# Minibinder design against a Bacteroidales DUF4878 domain-containing protein

Target sequence: MKNIASWKLILLGVMASACGGNMEKEYEQAKLTAEGFSAAFFNMDFDRAASFCAPESYPWIRFKASNITEKDLEVYNREQRLAESELDDLTFRNDSTAVAVCNLSHVLLTDSLERQATMAQEMTFRIPLIKRDGKWLVKMEGPLQSVK

Starting binder: MSELERRLTEEFIRRLREIFRKARETGKLDKEEIREIVRELREVHGEDPRIQYIIRKMEEEGFKFRYVAILQLFLREL

Modelled complex:
Amino acid sequence: MKNIASWKLILLGVMASACGGNMEKEYEQAKLTAEGFSAAFFNMDFDRAASFCAPESYPWIRFKASNITEKDLEVYNREQRLAESELDDLTFRNDSTAVAVCNLSHVLLTDSLERQATMAQEMTFRIPLIKRDGKWLVKMEGPLQSVK
Amino acid sequence: MSELERRLTEEFIRRLREIFRKARETGKLDKEEIREIVRELREVHGEDPRIQYIIRKMEEEGFKFRYVAILQLFLREL
């Protein structure tokens, strides 16, 4: 009697753990992709940023790179602080699309109309994701959109 | 692309990564190393139109950060 009830609870726990394990792995992979991409992107590590991306993102990474001036690099070097990314929200739209919202600290703001880049202490960006070949990748559809 | 060309391309990417790491730390691009990479690239990928374009931009305007970054991204797509 008591052993039969224990088997039912064990089986339920194994099923729940297995389901939670898959969702946990998928969540963690998408989180690492979004945080890794945005940290690289806002530290002007465009090769590393591209490594997190679907190919559709490459023109938009090149667009960002094309707007970086030697003055921007000087400001970045003088500040001596790496941009850091932390996931704030991750919404799975369906089996293959998601949107991450990442908080970025120490963001170099570049503006082609301004003479000097400035450092923002904190900004939030929307990072569109797509699942391909079992992996979540960044799929930029334009310049990254700030939430704040 | 041949196996040799793939290995050479991966090595160009690694060399550019080190240049960029130092540039983010120092604020300066290692123009001598970039010049060597460009010379070697002409021998390996001299017929690629994107490589031709970005090398021409660097010849006309110098080894600016944006051109070297775009070069690295083009190499990734090969």

All structures and outcomes described here were predicted by a model; none was measured in an experiment.

## Helix 4 and the face around target Arg62

Round 1 made the swaps K64L/R76I/E77I in the starting binder. Lys64 lay against target Glu70, Arg76 formed a salt bridge with target Asp47 and rested on Ala50 and Ser51, and Glu77 paired with target Arg62 beside Tyr58. The variant came out far behind in the prediction, with no reliable placement on the target. Isoleucine cannot form either salt bridge, so the loss of two charge pairs was a likely cause.

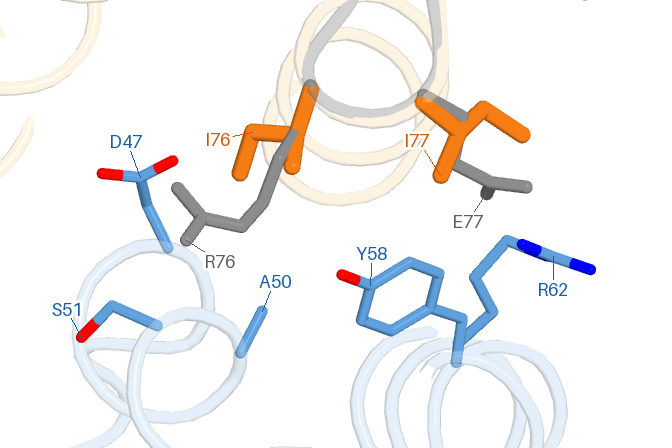
R76I/E77I overlaid on the earlier pose near target Asp47, Tyr58 and Arg62, with old side chains gray, new ones orange and target residues blue. Only one of the repeated predictions is pictured each time, with dashes for its possible hydrogen bonds; the description keeps to bonds found in a majority of the models.

Round 2 tried K28A/R66K/L73W. Lys28 grazed target Leu73, Arg66 touched target Ser66, and the binder's own Leu73 sat against target Phe46, Ile61 and Arg62. These swaps were predicted to impair binding severely. The model could not dock the variant convincingly, perhaps because tryptophan's large, rigid ring did not suit the space that leucine filled.

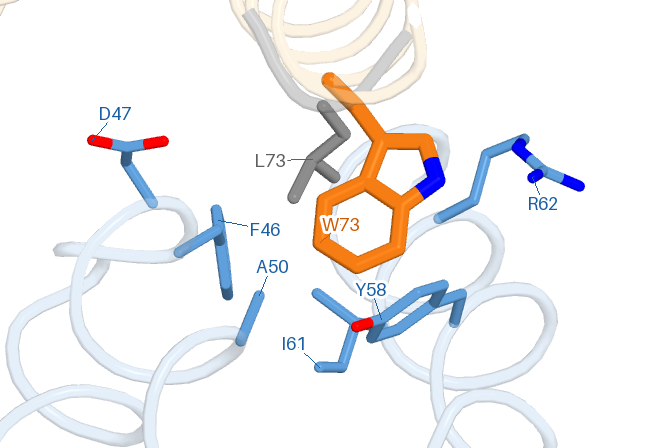
L73W among target Phe46, Tyr58, Ile61 and Arg62.

In round 3, L4E/K22E/Q72H changed two helix 1 residues with no stable target contact, along with Gln72, which lay against target Asp47. This design outperformed the start in silico and became the current lead. His72 kept that contact, and binder Arg76 now packed against Asp47 as well as pairing with it. The histidine may have helped seat the arginine, though the two glutamates could also have contributed through the binder's charge or helix stability.

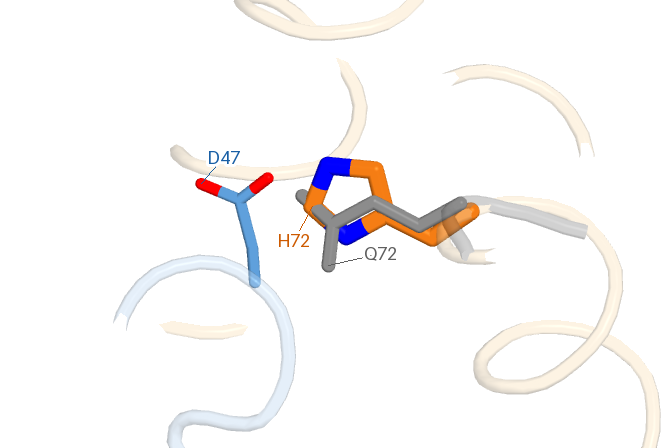
Q72H beside target Asp47.

Round 4 applied E25H/F74V/E77I to the new lead. Glu25 had a backbone-mediated hydrogen bond with target Asn77, Phe74 leaned on target Arg62, and Glu77 met both Arg62 and Tyr58. The variant was predicted to bind much more weakly, and its position was uncertain. Arg62 would have lost an aromatic neighbor and its charge partner at once, which may explain the drop.

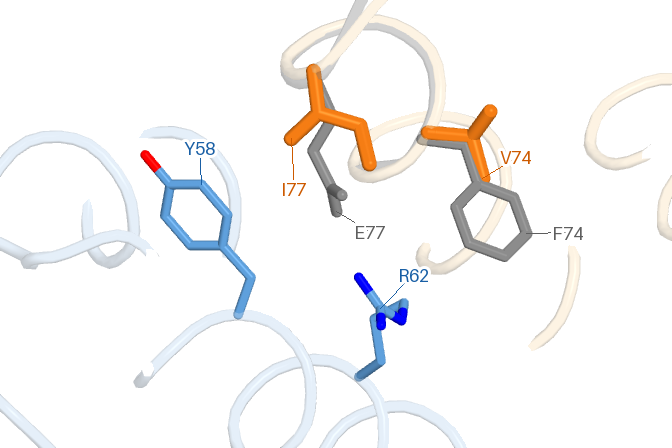
F74V/E77I overlaid on the earlier pose at target Tyr58 and Arg62.

Round 5, Q52M/M58L/F74L, combined two helix 3 positions lacking steady target contacts with Phe74, the neighbor of target Arg62. It underperformed the current lead badly in silico. Leu74 still touched Arg62 and the helix 3 residues stayed off the interface, so the contacts did not explain the result. A flat ring may suit arginine's guanidinium group better than leucine does, or the helix 3 swaps may have disturbed the fold.

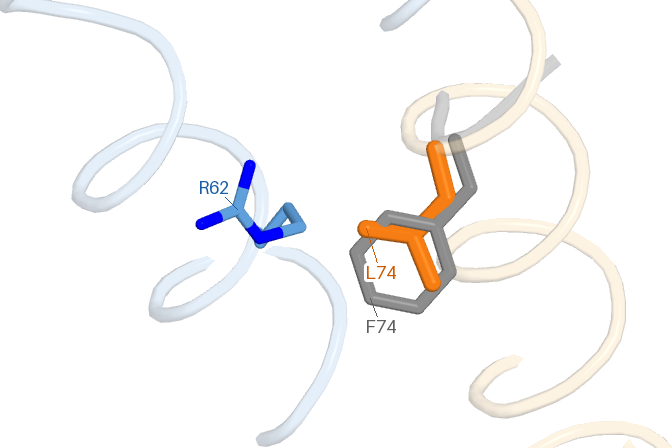
F74L next to target Arg62.

## Helix 1 and the acidic pair, target Asp45 and Asp47

The swaps in round 6 were R24E/L29F/K64S/L73E. Arg24 formed a salt bridge with target Asp45 and lay against Tyr76, Leu29 and Lys64 only brushed target Glu70, and binder Leu73 covered target Phe46, Ile61 and Arg62. The set was predicted to weaken binding sharply and gave no dependable pose. One new carboxylate would have faced Asp45 and the other a largely nonpolar patch, both probably unfavorable.

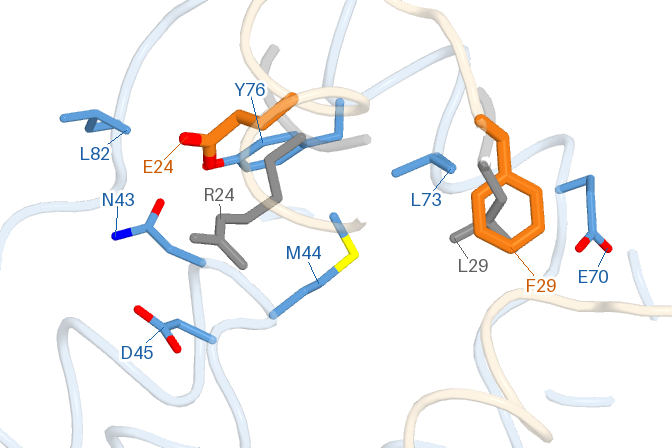
R24E/L29F overlaid on the earlier pose near target Asp45, Glu70, Leu73 and Tyr76.

Round 7 introduced R17M/R24K/K64T/F74V. Arg17 and Arg24 paired with target Asp47 and Asp45, respectively, while Lys64 skimmed target Glu70 and Phe74 rested on target Arg62. In the prediction this variant fell far behind, without a settled binding mode. Methionine removed one charge, and lysine kept the other but lacked arginine's reach and forked hydrogen bonding. Either could have mattered, as could the missing ring at position 74.

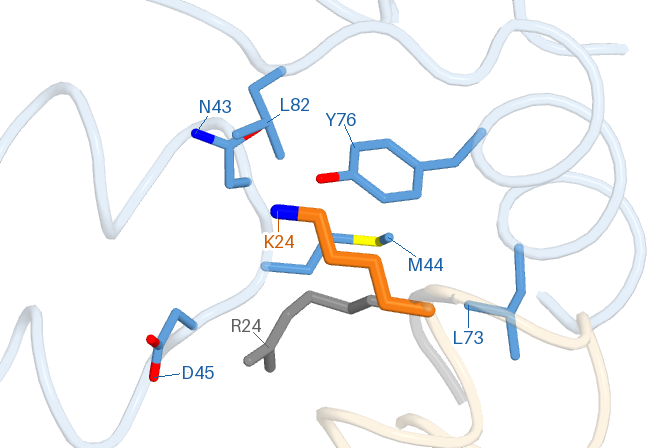
R24K overlaid on the earlier pose near target Met44, Asp45 and Tyr76.

## The middle of the interface, around target Phe46

Round 8 tested F20S/L41A/A69N/I70V. Phe20 and Leu41 had no consistent target contacts, Ala69 lightly touched target Phe46 and Ala65, and Ile70 lay against target Arg62 and Ser66. The design was predicted to bind more tightly, and it took over as the current lead with all four swaps.

Asn69 now packed against Phe46, and Val70 kept only Ser66. Elsewhere, binder Arg24 gained a backbone-mediated hydrogen bond with target Asn77 and left Tyr76. Binder Phe65 lost Phe46, and binder Arg76 gave up its packing on Asp47 while keeping the salt bridge. Filling space at position 69 while trimming nearby bulk may have let the helices settle better, but no single swap could be credited.

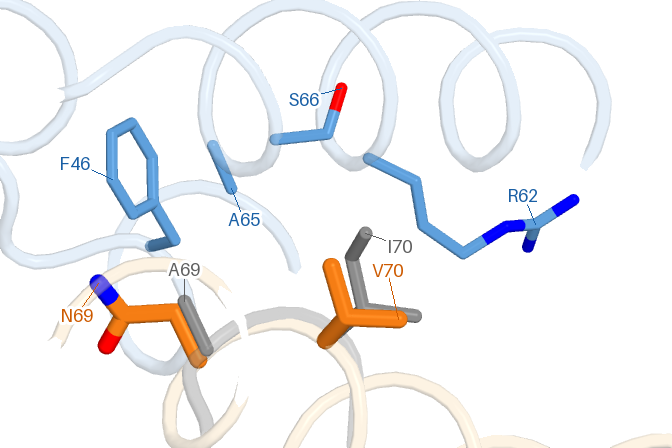
A69N/I70V facing target Phe46, Arg62, Ala65 and Ser66.

Round 9 brought R17K/R66H/E77R. Arg17 paired with target Asp47, Arg66 touched target Ser66, and Glu77 paired with target Arg62 alongside Tyr58. A large impairment of binding was predicted, and no trustworthy complex emerged. The clearest suspect was the charge reversal at position 77, which would have set one arginine against another.

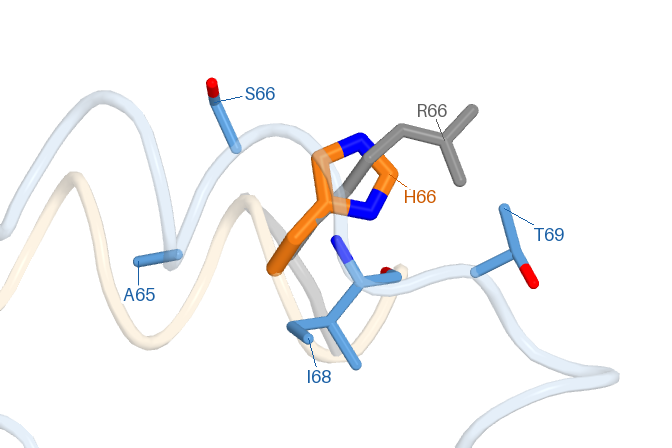
R66H overlaid on the earlier pose near target Ala65, Ser66, Ile68 and Thr69.

Round 10 made I13R/N69R/R76M. Ile13 just reached target Asp47 and Asn69 sat on target Phe46. Arg76 held Asp47 by both a salt bridge and a hydrogen bond to its backbone, while lying across target Ala50 and Ser51. The variant underperformed by a wide margin in silico and could not be placed with confidence. Methionine could supply neither polar bond, and a long arginine at position 69 may have crowded Phe46.

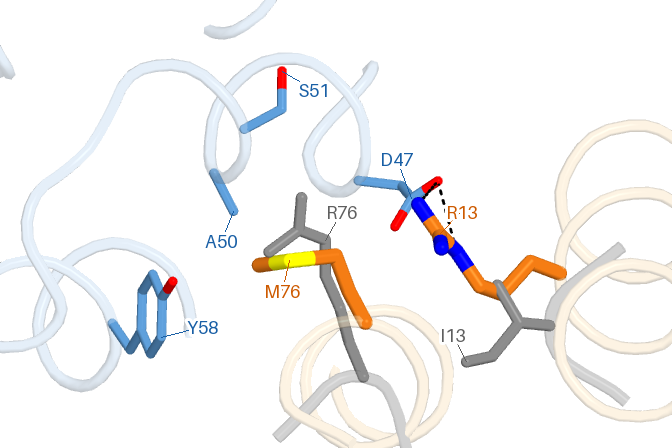
I13R/R76M near target Asp47, Ala50, Ser51 and Tyr58.

## The edge at target Met44 and Asp45

In round 11 the swaps were I13T/R24V/V70L. Ile13 was in marginal contact with target Asp47, and Val70 touched target Ser66. Arg24 lay against target Met44, paired with Asp45 and had its backbone-mediated bond with Asn77. The swaps were predicted to weaken binding greatly.

Val24 kept Met44 and Asn77 and reached target Tyr76, but the salt bridge was gone. Leu70 added target Arg62, binder Asn69 picked up target Ala65, Thr13 lost contact, and binder Arg76 slipped off target Ser51. The extra packing apparently did not make up for the lost charge pair, although the larger residue at position 70 may itself have been a cost.

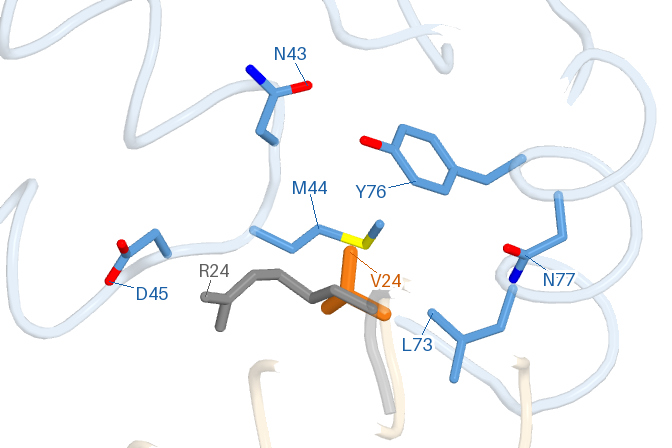
R24V near target Met44, Asp45, Tyr76 and Asn77.

Round 12 tried R24L/F65K/L73Y. Arg24 engaged target Met44, Asp45 and Asn77. Phe65 nestled against target Met44, Ile68 and Leu73, with a backbone-mediated hydrogen bond to Glu70, and binder Leu73 covered target Phe46, Ile61 and Arg62. This design came out far behind in the prediction, its docking unresolved. It probably suffered in several ways, having removed a salt bridge, put a charge into a hydrophobic cluster and replaced a well-fitted leucine with a ring.

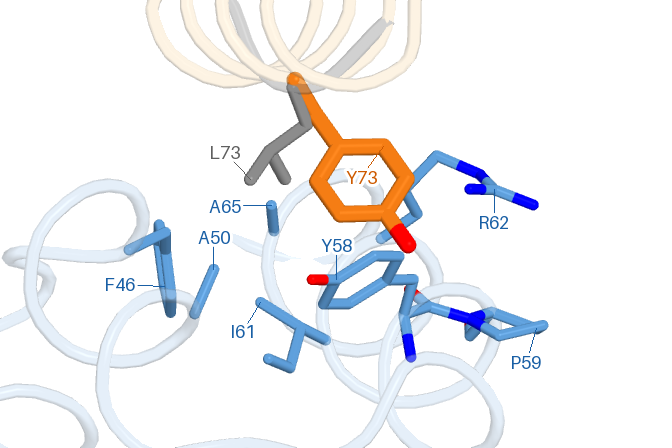
L73Y overlaid on the earlier pose among target Phe46, Tyr58, Ile61 and Arg62.

## The binder's C-terminal turns

Round 13 combined E25H/L73M/F74W/E77F. Glu25 only grazed target Asn77, Leu73 met target Phe46, Ile61 and Arg62, Phe74 lay on Arg62, and Glu77 paired with Arg62 next to target Tyr58. The variant was predicted to bind far more weakly, and it docked differently.

Phe77 took over the patch that binder Leu73 had occupied, adding a backbone-mediated hydrogen bond with Arg62. Met73 shifted to target Phe46, Ala65 and Ile68, Trp74 moved to target Leu73, and His25 had no stable contact. With the salt bridge gone and a new aromatic available for that patch, the helix seems to have slid out of register.

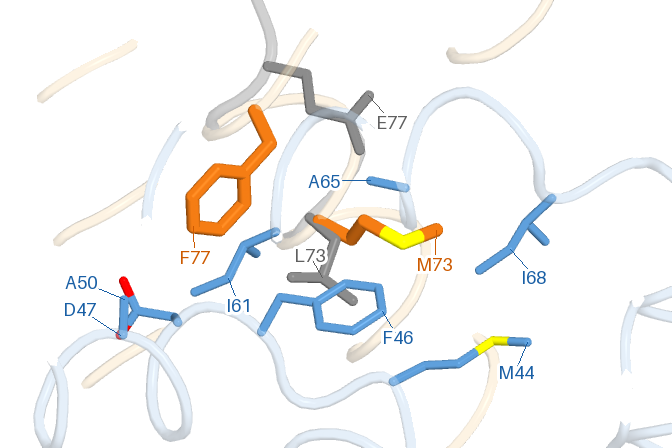
L73M/E77F near target Phe46, Ile61, Ala65 and Ile68, with the earlier binder laid onto the variant's pose.

Round 14 tested K64A/F74N/R76A. Lys64 brushed target Glu70, Phe74 rested on target Arg62, and Arg76 bonded to target Asp47 while covering Ala50 and Ser51. The prediction showed heavily impaired binding and no credible pose. Alanine, like isoleucine and methionine before it, offered Asp47 no partner, and asparagine probably gave Arg62 too little surface to lie on.

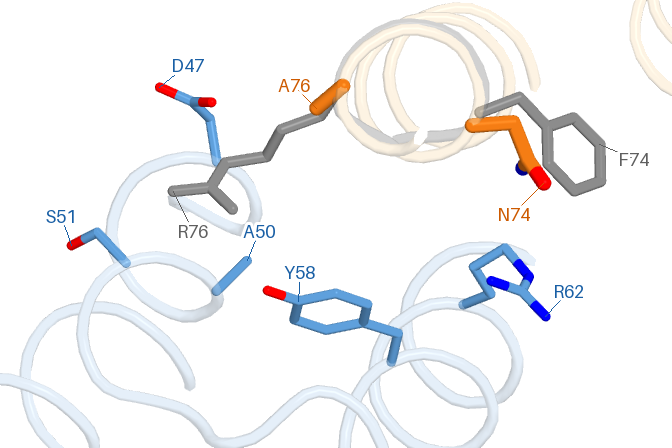
F74N/R76A overlaid on the earlier pose near target Asp47, Ala50, Ser51 and Arg62.

Round 15 made N69L/L73K/F74L/E77W along helix 4. Asn69 touched target Phe46, Leu73 touched Phe46, Ile61 and Arg62, Phe74 touched Arg62, and Glu77 paired with Arg62 beside target Tyr58. In silico the variant greatly underperformed the current lead, and its placement was unreliable. Lysine would have brought a positive charge onto a nonpolar patch next to Arg62 just as that arginine lost its glutamate, a likely poor combination.

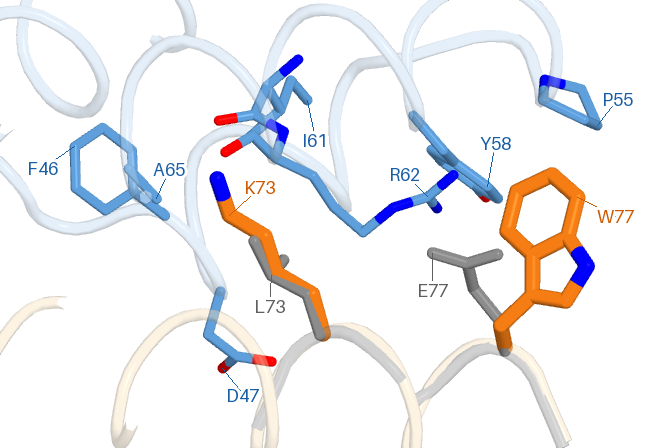
L73K/E77W overlaid on the earlier pose near target Phe46, Tyr58, Ile61 and Arg62.

## The loop after helix 1 and target Asn77

Round 16 introduced R24W/G27D/N69Q. Arg24 paired with target Asp45 and lay against Met44, both Arg24 and Gly27 had backbone-mediated hydrogen bonds with target Asn77, and Asn69 sat on target Phe46. The design came out far behind in the prediction.

The binder adopted another pose. Trp24 lay among target Ile4, Trp7, Ala39, Ala40 and Arg48, hydrogen bonding with Lys8 and Asp45. Asp27 met the target's N-terminus at Met1, Lys2 and Ala5, and Gln69 moved to target Met44 and Asp45. Losing the salt bridge and the loop's flexible glycine may have dislodged this edge from its original seat.

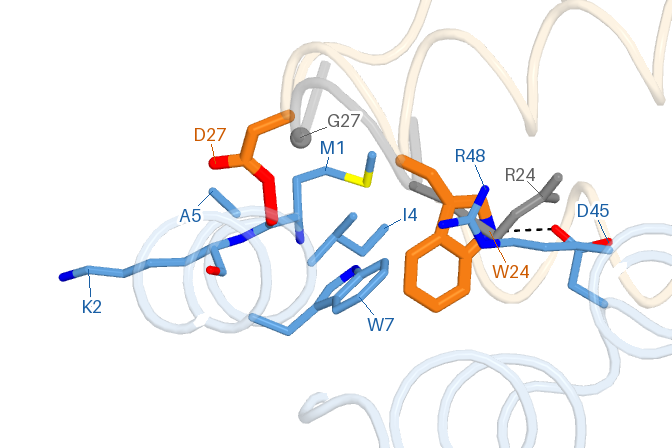
R24W/G27D near target Met1, Ile4, Trp7, Asp45 and Arg48, with the earlier binder laid onto the variant's pose.

## What the target wants from a binder

The best design overall was the round 8 lead, carrying L4E/F20S/K22E/L41A/A69N/I70V/Q72H. It was predicted to bind far more tightly than the start, with a confidently modelled interface.

Its sequence: MSEEERRLTEEFIRRLREISREARETGKLDKEEIREIVREAREVHGEDPRIQYIIRKMEEEGFKFRYVNVLHLFLREL

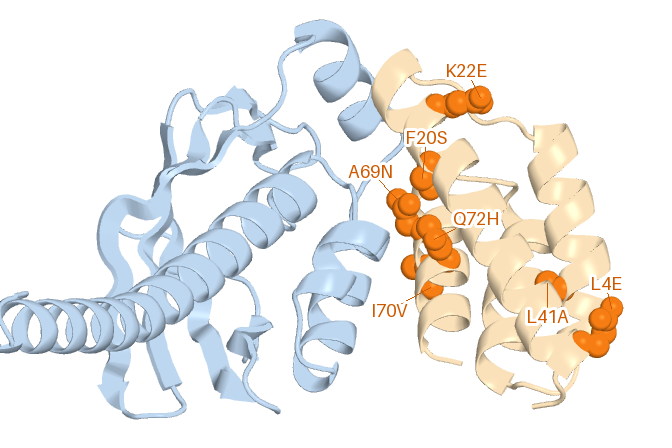
The whole final complex, with the target pale blue, the binder pale orange and side chains that differ from the start as orange spheres.

The predictions favored a hydrophobic center ringed by matched charges. On the binder, that meant arginines at 17 and 76 for target Asp47, arginine at 24 for target Asp45, and glutamate at 77 for target Arg62. Leucine at 73 suited target Phe46 and Ile61, phenylalanine at 65 suited target Met44, Ile68 and Leu73, and phenylalanine at 74 suited Arg62. Modest side chains, Asn69, Val70 and His72, accompanied the predicted gains, while Gly27 and Arg66 maintained contacts with target Asn77 and Ser66.

The predictions disfavored trading salt bridges for hydrophobic contact, reversing their charges, placing rings or charges at position 73, and enlarging Asn69 or Val70. Even variants with lysine in place of an interface arginine fared poorly. Because every round bundled several swaps, these preferences remained inferences, best supported at binder positions 24, 73, 74, 76 and 77, where several different replacements all came with large predicted losses.